Mutating a nanobody against an enoyl-CoA hydratase

The target is an enoyl-CoA hydratase from Enterococcaceae: MKFLNPENRIGKTIEELSEGDSISLTETIEDNQLLLYLGLSNDANPLFIQHDFSQKTEYGRPIVPTILLMGTISSAISKHLPGAGSNIVNFSFNLIKPVYHYETLTYHFEVIQIDKMKDVVTLSVTAENFEDERVLDSVVMVRPPKLVQMIEDSQ

The starting nanobody, numbered sequentially along its chain, is: DVQLVESGGGSVQAGGSLRLSCAASGKTRYILRMGWFRQAPGKEREGVAAGSTSNGKTYYADSVKGRFTVSLDNAENTVYLQMNSLKPEDTALYYCAASRISNLEDANEEDFNYWGQGTQVTVSS

The predicted pose of the binder on its target:
């Protein structure tokens, strides 16, 4: 991955975005990501890591922390839609079904609103498992990239 | 967990045609986009053409537009590249690639997760 410089492409600016712009991606949460989350956050909730504990719960086995699913959504926004230089300013998330370790989800992102006055776009995000069941819904408000050089040149 | 096998490469005179194929096996349900990259000697690998398995969107590099056609057979998990009006500068090692991301308007190498070993295309003057 190259570092950004004036010749590298940033993500889509608000003027380059349209309602209906969309991407889909598939991702899996694997054990190494879970371990990094636990180490960084000190969130050692046994529901996420202990089979003996989880067997006694309604879930039956360890589940993926919701924050890791939100991390996948954030990463996709930063990489793809709008892309590099995007900043999430509001993140609403509903987990409809638990997600288990090594489950793969298909995520769908769509621009549903563009507010040029506030320099904010709104994304709708949904995900399904391989049984085509809805697992999560999210609405994410994002400030798209805008380079300071472009602003200074317009003065 | 996804394996890509290319076929169809070979040698051809300028102006000729070739058809490349790439079959995916394994966890193919994860694949949302398939496409082709190429690398000529001494040059960086570049995206040539790609197609979405879900929405039909396609990408073509400017250098191949109108000459190359990408198509997908979702039932067989296979992507094709029909190469017409071939030029000596099309000589390269052609790689099949697959991605877990769809709906992109270009083909950036970093977005592709799975790669074939490549098939050689040689176009003589």

All structures here are modeled, so read every effect on binding as a prediction rather than a measurement.

1. We begin with N103L in the binder's CDR3, and predicted affinity decreases. A polar amide becomes a hydrophobic side chain of similar size, but neither version can be placed reliably on the target, so contacts cannot tell us why. The starting design remains the current lead.

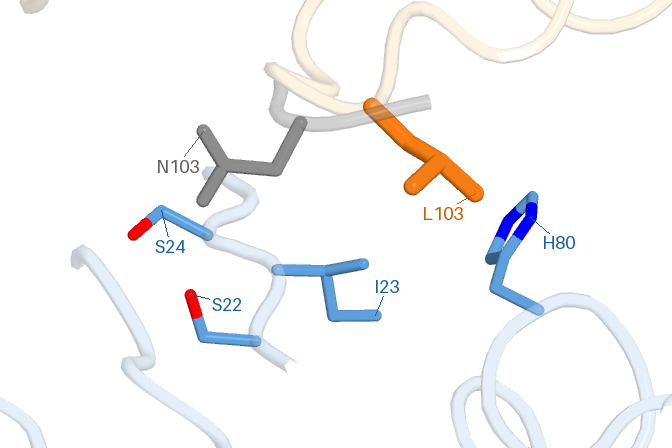
N103L is shown with target Ser22, Ile23, Ser24 and His80, with the old side chain gray, the new one orange and target residues blue. Here and below, any dashes link polar atoms that lie close in one sampled model; some don't hold up in repeat predictions, and the text doesn't count them.

2. Next comes I101F/D111E, also in CDR3, which is computed to be unfavorable. One mutation introduces an aromatic ring and the other lengthens an acid. The binding geometry is still uncertain and offers no explanation, and we keep neither.

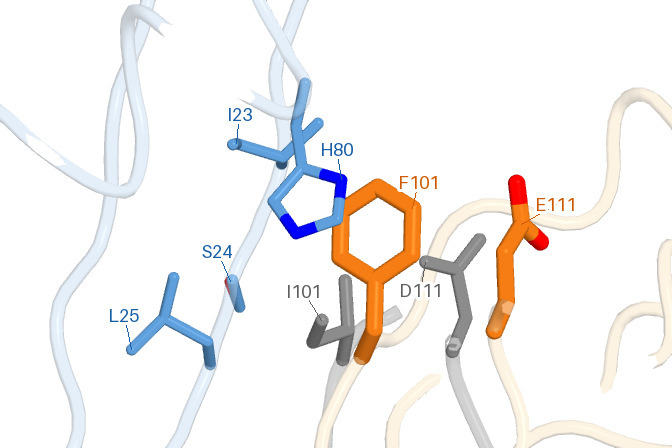
I101F/D111E is shown with target Ile23, Ser24, Leu25 and His80.

3. S54K/L104N, spanning CDR2 and CDR3, brings a predicted gain and becomes the current lead. The nanobody now settles into a credible pose. Yet its Lys54 only grazes target Thr106, His108 and Asp132, and its Asn104 just reaches target Gly20 and Ser22. An amide may suit that polar stretch of strand better than leucine does, but such light contacts cannot assign the gain to either mutation.

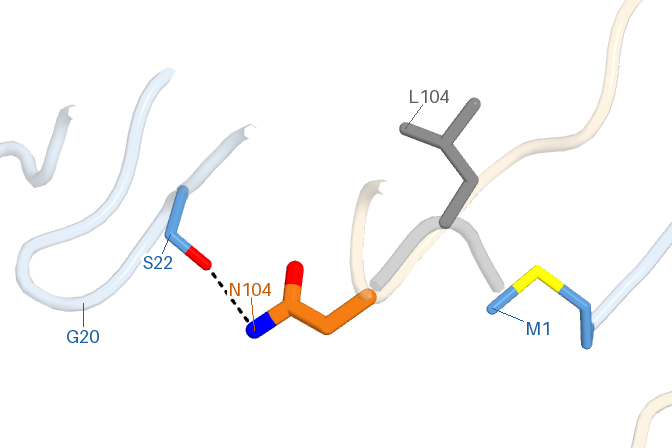
L104N is shown with target Met1, Gly20 and Ser22, the old binder superimposed on the new pose.

4. With Y30F/R100D, predicted affinity decreases sharply. In the current lead, Tyr30 of CDR1 hydrogen-bonds to target Thr28, rests against target Thr104 and uses its backbone to bond to target Thr26. Binder Arg100 bonds to the Thr26 backbone through both main chain and side chain, and forms a salt bridge with target Glu27. The variant has no dependable pose and is dropped. Putting an acid beside Glu27 is a plausible cause, although the tyrosine hydroxyl disappears in the same step.

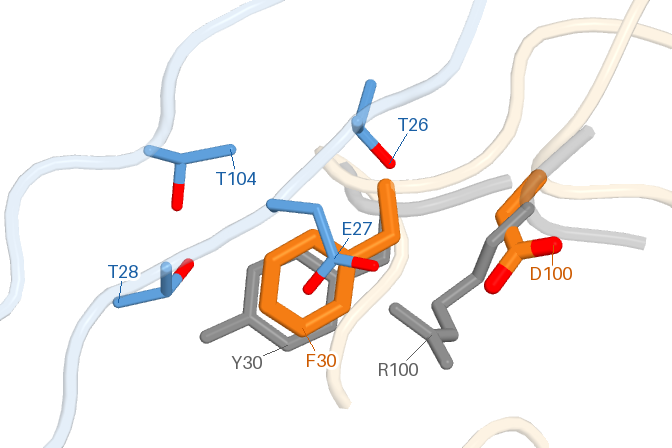
Y30F/R100D appears with target Thr26, Glu27, Thr28 and Thr104.

5. N103R on its own leaves predicted affinity about where it was. Like the asparagine, the arginine lies against target Ile23, and its longer side chain also donates a hydrogen bond to the backbone of target His80. The cost of ordering and desolvating a flexible, charged group may cancel that bond's benefit. The current lead keeps Asn103.

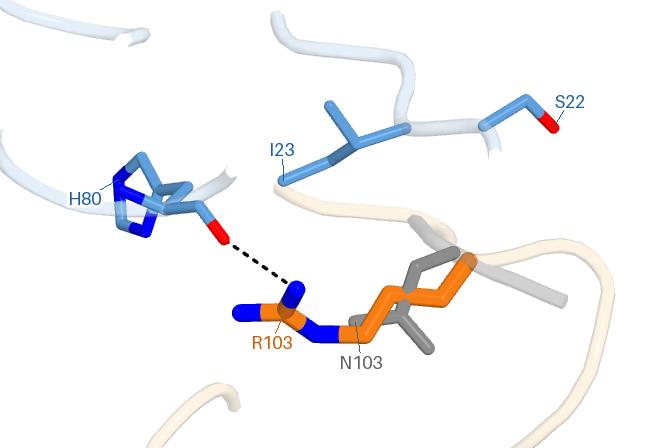
N103R appears beside target Ser22, Ile23 and His80.

6. Y30S is favored by the calculation and is carried forward. Binder Ser30 retains the backbone hydrogen bond to target Thr26, while giving up the tyrosine's bond to target Thr28 and its packing against target Thr104. The pose also shifts. Since the design improves despite these losses, the bulky ring may have been keeping the nanobody from a better overall fit.

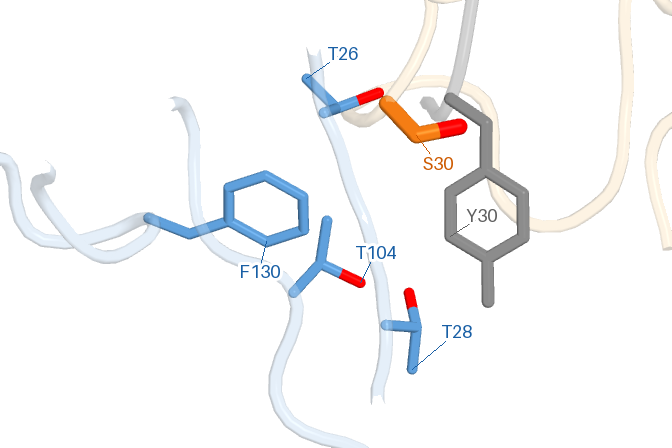
Y30S is shown with target Thr26, Thr28, Thr104 and Phe130.

7. The pair N103R/E105D is computed to be roughly neutral. Binder Arg103 keeps the contact with target Ile23 and adds a hydrogen bond to target His80, while the shorter Asp105 preserves the salt bridge to target Lys12. The pose moves, and binder Asn104 now lies against target Ser22 and pairs with its backbone. These additions bring no clear advantage, so the current lead stands.

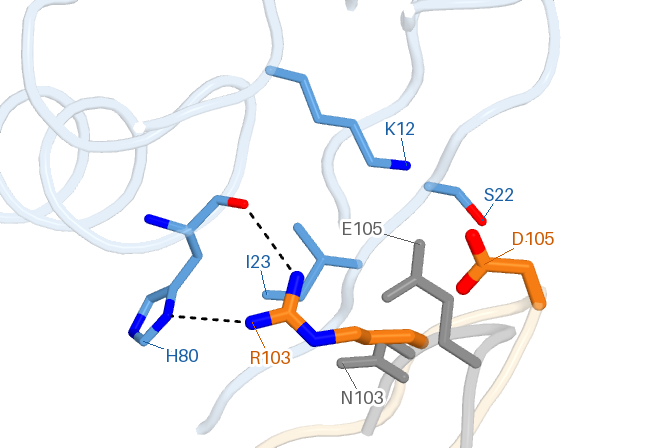
N103R/E105D is shown with target Lys12, Ser22, Ile23 and His80.

8. Now we take R33A/N103R, and predicted affinity increases. Position 33, in CDR1, has no lasting target contact before or after. Binder Arg103 stays against target Ile23 and bonds to both the backbone and side chain of target His80. As the pose shifts, the binder's framework Phe37 meets target Phe3, its Tyr59 meets target Met1, and its Asn104 pairs with the target Ser22 backbone, while its Ile101 leaves Ile23. N103R alone was neutral in an earlier lead, so removing Arg33 may help indirectly by permitting this rearrangement, though R33A is not tested alone. Both mutations join the current lead.

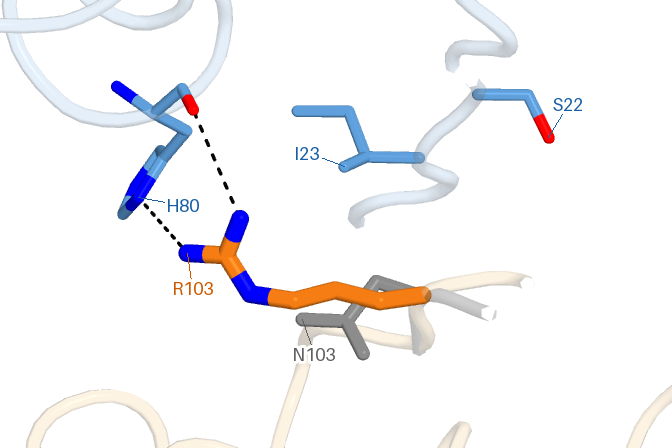
N103R is drawn with target Ser22, Ile23 and His80.

9. S102G/E110D, within CDR3, gives a predicted loss. Locally little changes: binder Gly102 still pairs its backbone with target Ser24, and binder Asp110 still touches target Pro6. Nearby, however, binder Arg103 loses its hydrogen bonds to target His80, and binder Asn104 loses its backbone pairing with target Ser22. Glycine's flexibility may loosen this segment, although the shorter acid could contribute. We discard the pair.

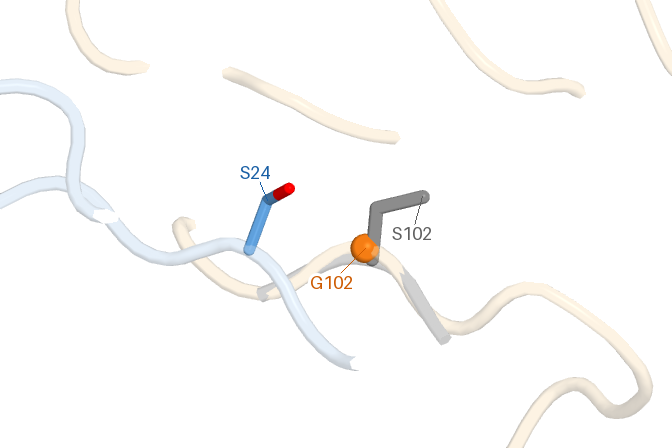
S102G is drawn with target Ser24.

10. R29L/N108V makes no appreciable difference to predicted affinity. In CDR1, Leu29 still leans on target Phe130 but cannot make the arginine's hydrogen bond to that residue's backbone. In CDR3, Asn108 rests on target Pro6, whereas Val108 only skims target Leu4 and Pro6. The surrendered contacts seem to matter little, unless the two effects offset each other. Neither mutation is retained.

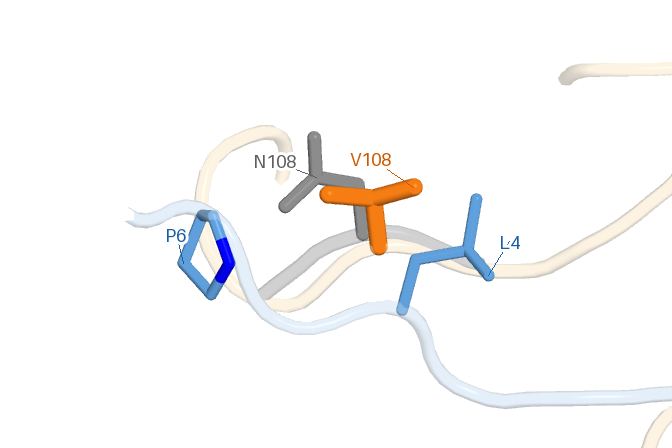
N108V appears beside target Leu4 and Pro6.

11. K54Y/D106G is computed to be favorable and gives us a new current lead. Binder Lys54 simply lay against target His108, while Tyr54 both packs there and forms a hydrogen bond. An aromatic ring bearing a hydroxyl is a natural partner for histidine, which may explain the gain. Meanwhile binder Gly106 trades the aspartate's packing against target Leu4 for faint contact with target Lys2 and Leu4. It could help the loop turn, so the credit stays with the pair.

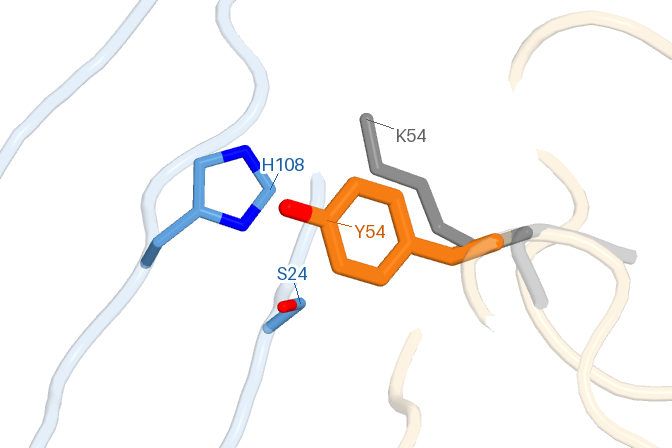
K54Y is shown with target Ser24 and His108.

12. The calculation disfavors S102M/R103E. Binder Met102 preserves the backbone pairing with target Ser24, and binder Glu103 still touches target Ile23, but the hydrogen bonds to target His80 vanish. Binder Asn104 also loses its packing against target Asp21 and a bond to the target Ser22 backbone. Unlike arginine, glutamate cannot donate a hydrogen bond to a backbone carbonyl, which may be part of the problem, along with methionine's added bulk. The current lead is unchanged.

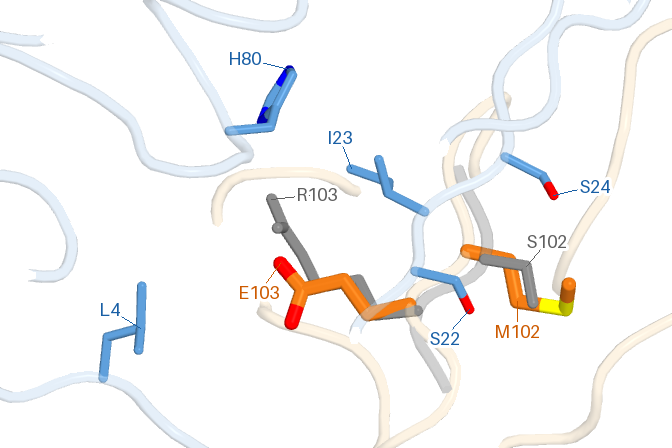
S102M/R103E appears with target Leu4, Ser22, Ile23, Ser24 and His80.

13. Further along CDR3, E105M/A107L decreases predicted affinity. Binder Glu105 contacts target Leu4 and forms a salt bridge with target Lys12, whereas methionine merely brushes target Lys12 and Asp21. Binder Ala107 fits against target Phe3 and pairs its backbone with target Lys2 and Leu4, whereas leucine holds no stable contact. The larger side chain probably prevents the close approach that backbone pairing needs, though this step cannot separate the two losses. Both original residues stay.

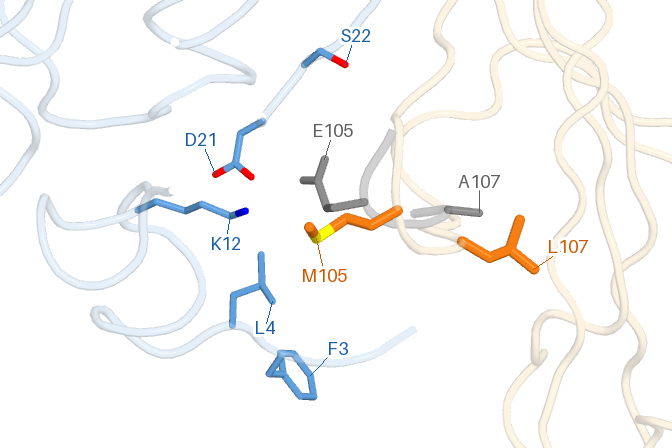
E105M/A107L is drawn with target Phe3, Leu4, Lys12, Asp21 and Ser22.

14. L32K/Y59W, in CDR1 and CDR2, produces a predicted loss. Binder Leu32 covers target Ser24, Leu25 and Thr26; lysine keeps the latter two and reaches target Thr106 with a hydrogen bond. Binder Trp59 loses the tyrosine's contact with target Met1, and binder Ala107 loses its backbone bond to target Lys2. New packing, of binder Tyr54 against Ser24 and binder Ile101 against Leu25, does not compensate. A looser hold on the target's N-terminus may be responsible, as may the cost of partly burying a lysine. We set the pair aside.

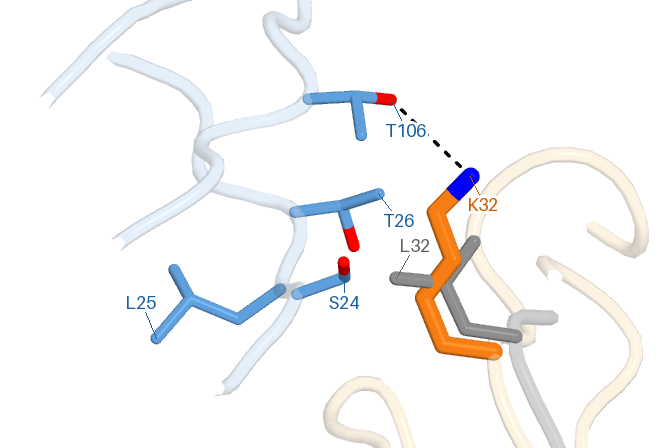
L32K is shown with target Ser24, Leu25, Thr26 and Thr106.

15. For R29K/N104P, predicted affinity is essentially unchanged. Binder Lys29 stays against target Phe130 without bonding to its backbone. Binder Pro104 touches target Ser22 but lacks the asparagine's hydrogen bonds to target Gly20 and Ser22 and its packing against target Asp21. Binder Arg103 also loses its bond to the target His80 backbone, and binder Glu105 its salt bridge to target Lys12. The contacts do not explain why this costs so little; perhaps proline's rigidity compensates. We stay with the current lead.

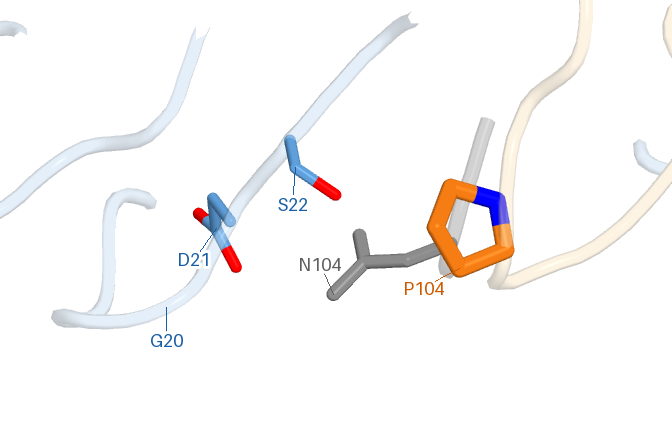
N104P appears beside target Gly20, Asp21 and Ser22.

16. Y54L/I101G is strongly disfavored by the calculation. In the current lead, Tyr54 packs and hydrogen-bonds with target His108, and Ile101 rests against target His80. Leucine cannot make that hydrogen bond, and glycine removes a packing side chain while making CDR3 more flexible. Either could matter, but the variant's position on the target is too uncertain to tell, and it is dropped.

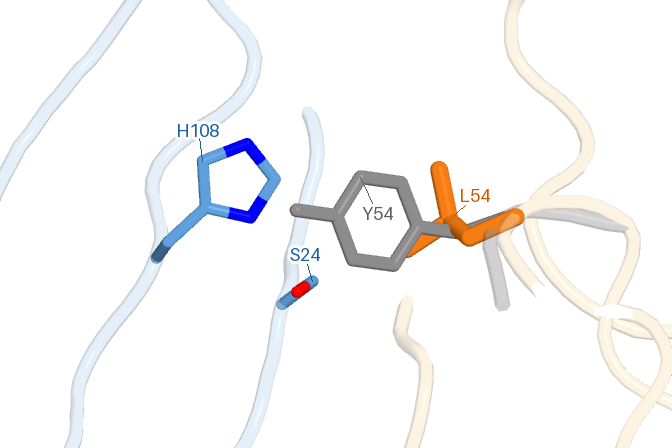
Y54L is shown with target Ser24 and His108, the variant superimposed on the earlier design's pose.

17. L32P/R103E results in a large predicted loss. No well-defined complex remains, so we must reason from the current lead, where Leu32 covers target Ser24 through Thr26 and Arg103 engages target Ile23 and His80. Glutamate would forfeit the arginine's hydrogen bonds, and proline may distort CDR1. The milder loss in step 12, which also included R103E, suggests that proline adds damage of its own. Neither mutation is kept.

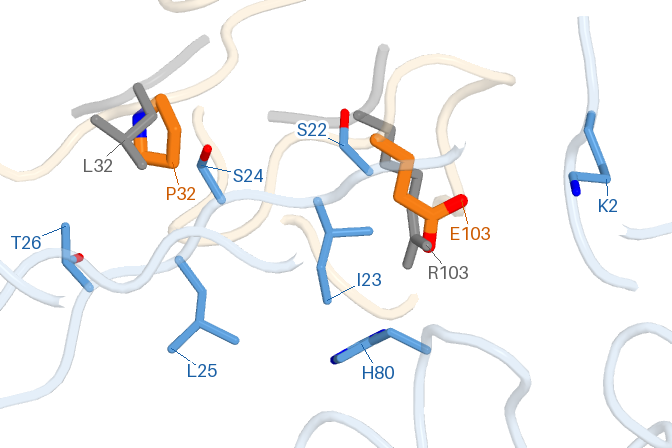
L32P/R103E is drawn with target Lys2, Ser22, Ile23, Ser24, Leu25, Thr26 and His80.

The best design overall is the lead from step 11: DVQLVESGGGSVQAGGSLRLSCAASGKTRSILAMGWFRQAPGKEREGVAAGSTYNGKTYYADSVKGRFTVSLDNAENTVYLQMNSLKPEDTALYYCAASRISRNEGANEEDFNYWGQGTQVTVSS

Relative to the start it carries Y30S/R33A/S54Y/N103R/L104N/D106G. The predicted gain is large, although confidence in the modeled interface is only moderate.

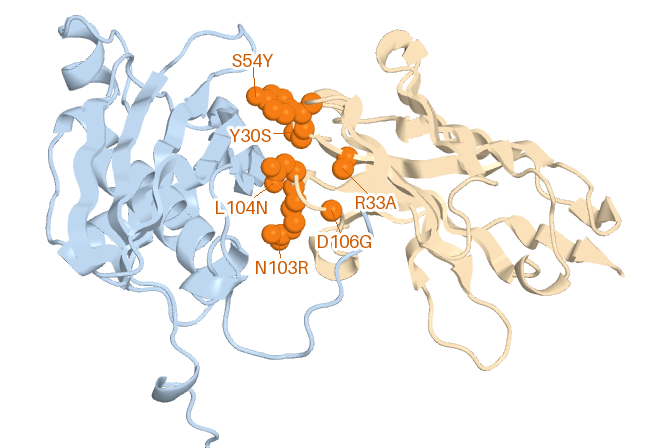
The whole final complex is shown with the target pale blue, the binder pale orange and side chains that differ from the start as orange spheres.

So what does this target want from a binder? The predictions favor a CDR3 that pairs with the target's backbone: binder Arg100, Ser102 and Asn104 run along target Thr26, Ser24 and Ser22, and a small Ala107 lies against target Lys2 and Leu4. They favor a positive side chain at binder position 100 facing target Glu27, and isoleucine at 101 with arginine at 103 around target His80, that arginine bringing a gain only alongside binder Ala33.

Around this core, the favored binder has a small residue at 30, leucine at 32, and tyrosine at 54 for target His108, introduced together with glycine at 106. Its aromatic Phe37 and Tyr59 cover target Phe3 and Met1. Binder positions 29 and 108 appear tolerant, as do proline at 104 and a shorter acid at 105.

Judging from paired mutations, the predictions argue against acids at binder positions 100 and 103, glycine at 101 or 102, lysine or proline at 32, leucine at 54, and extra bulk at 59 or 107.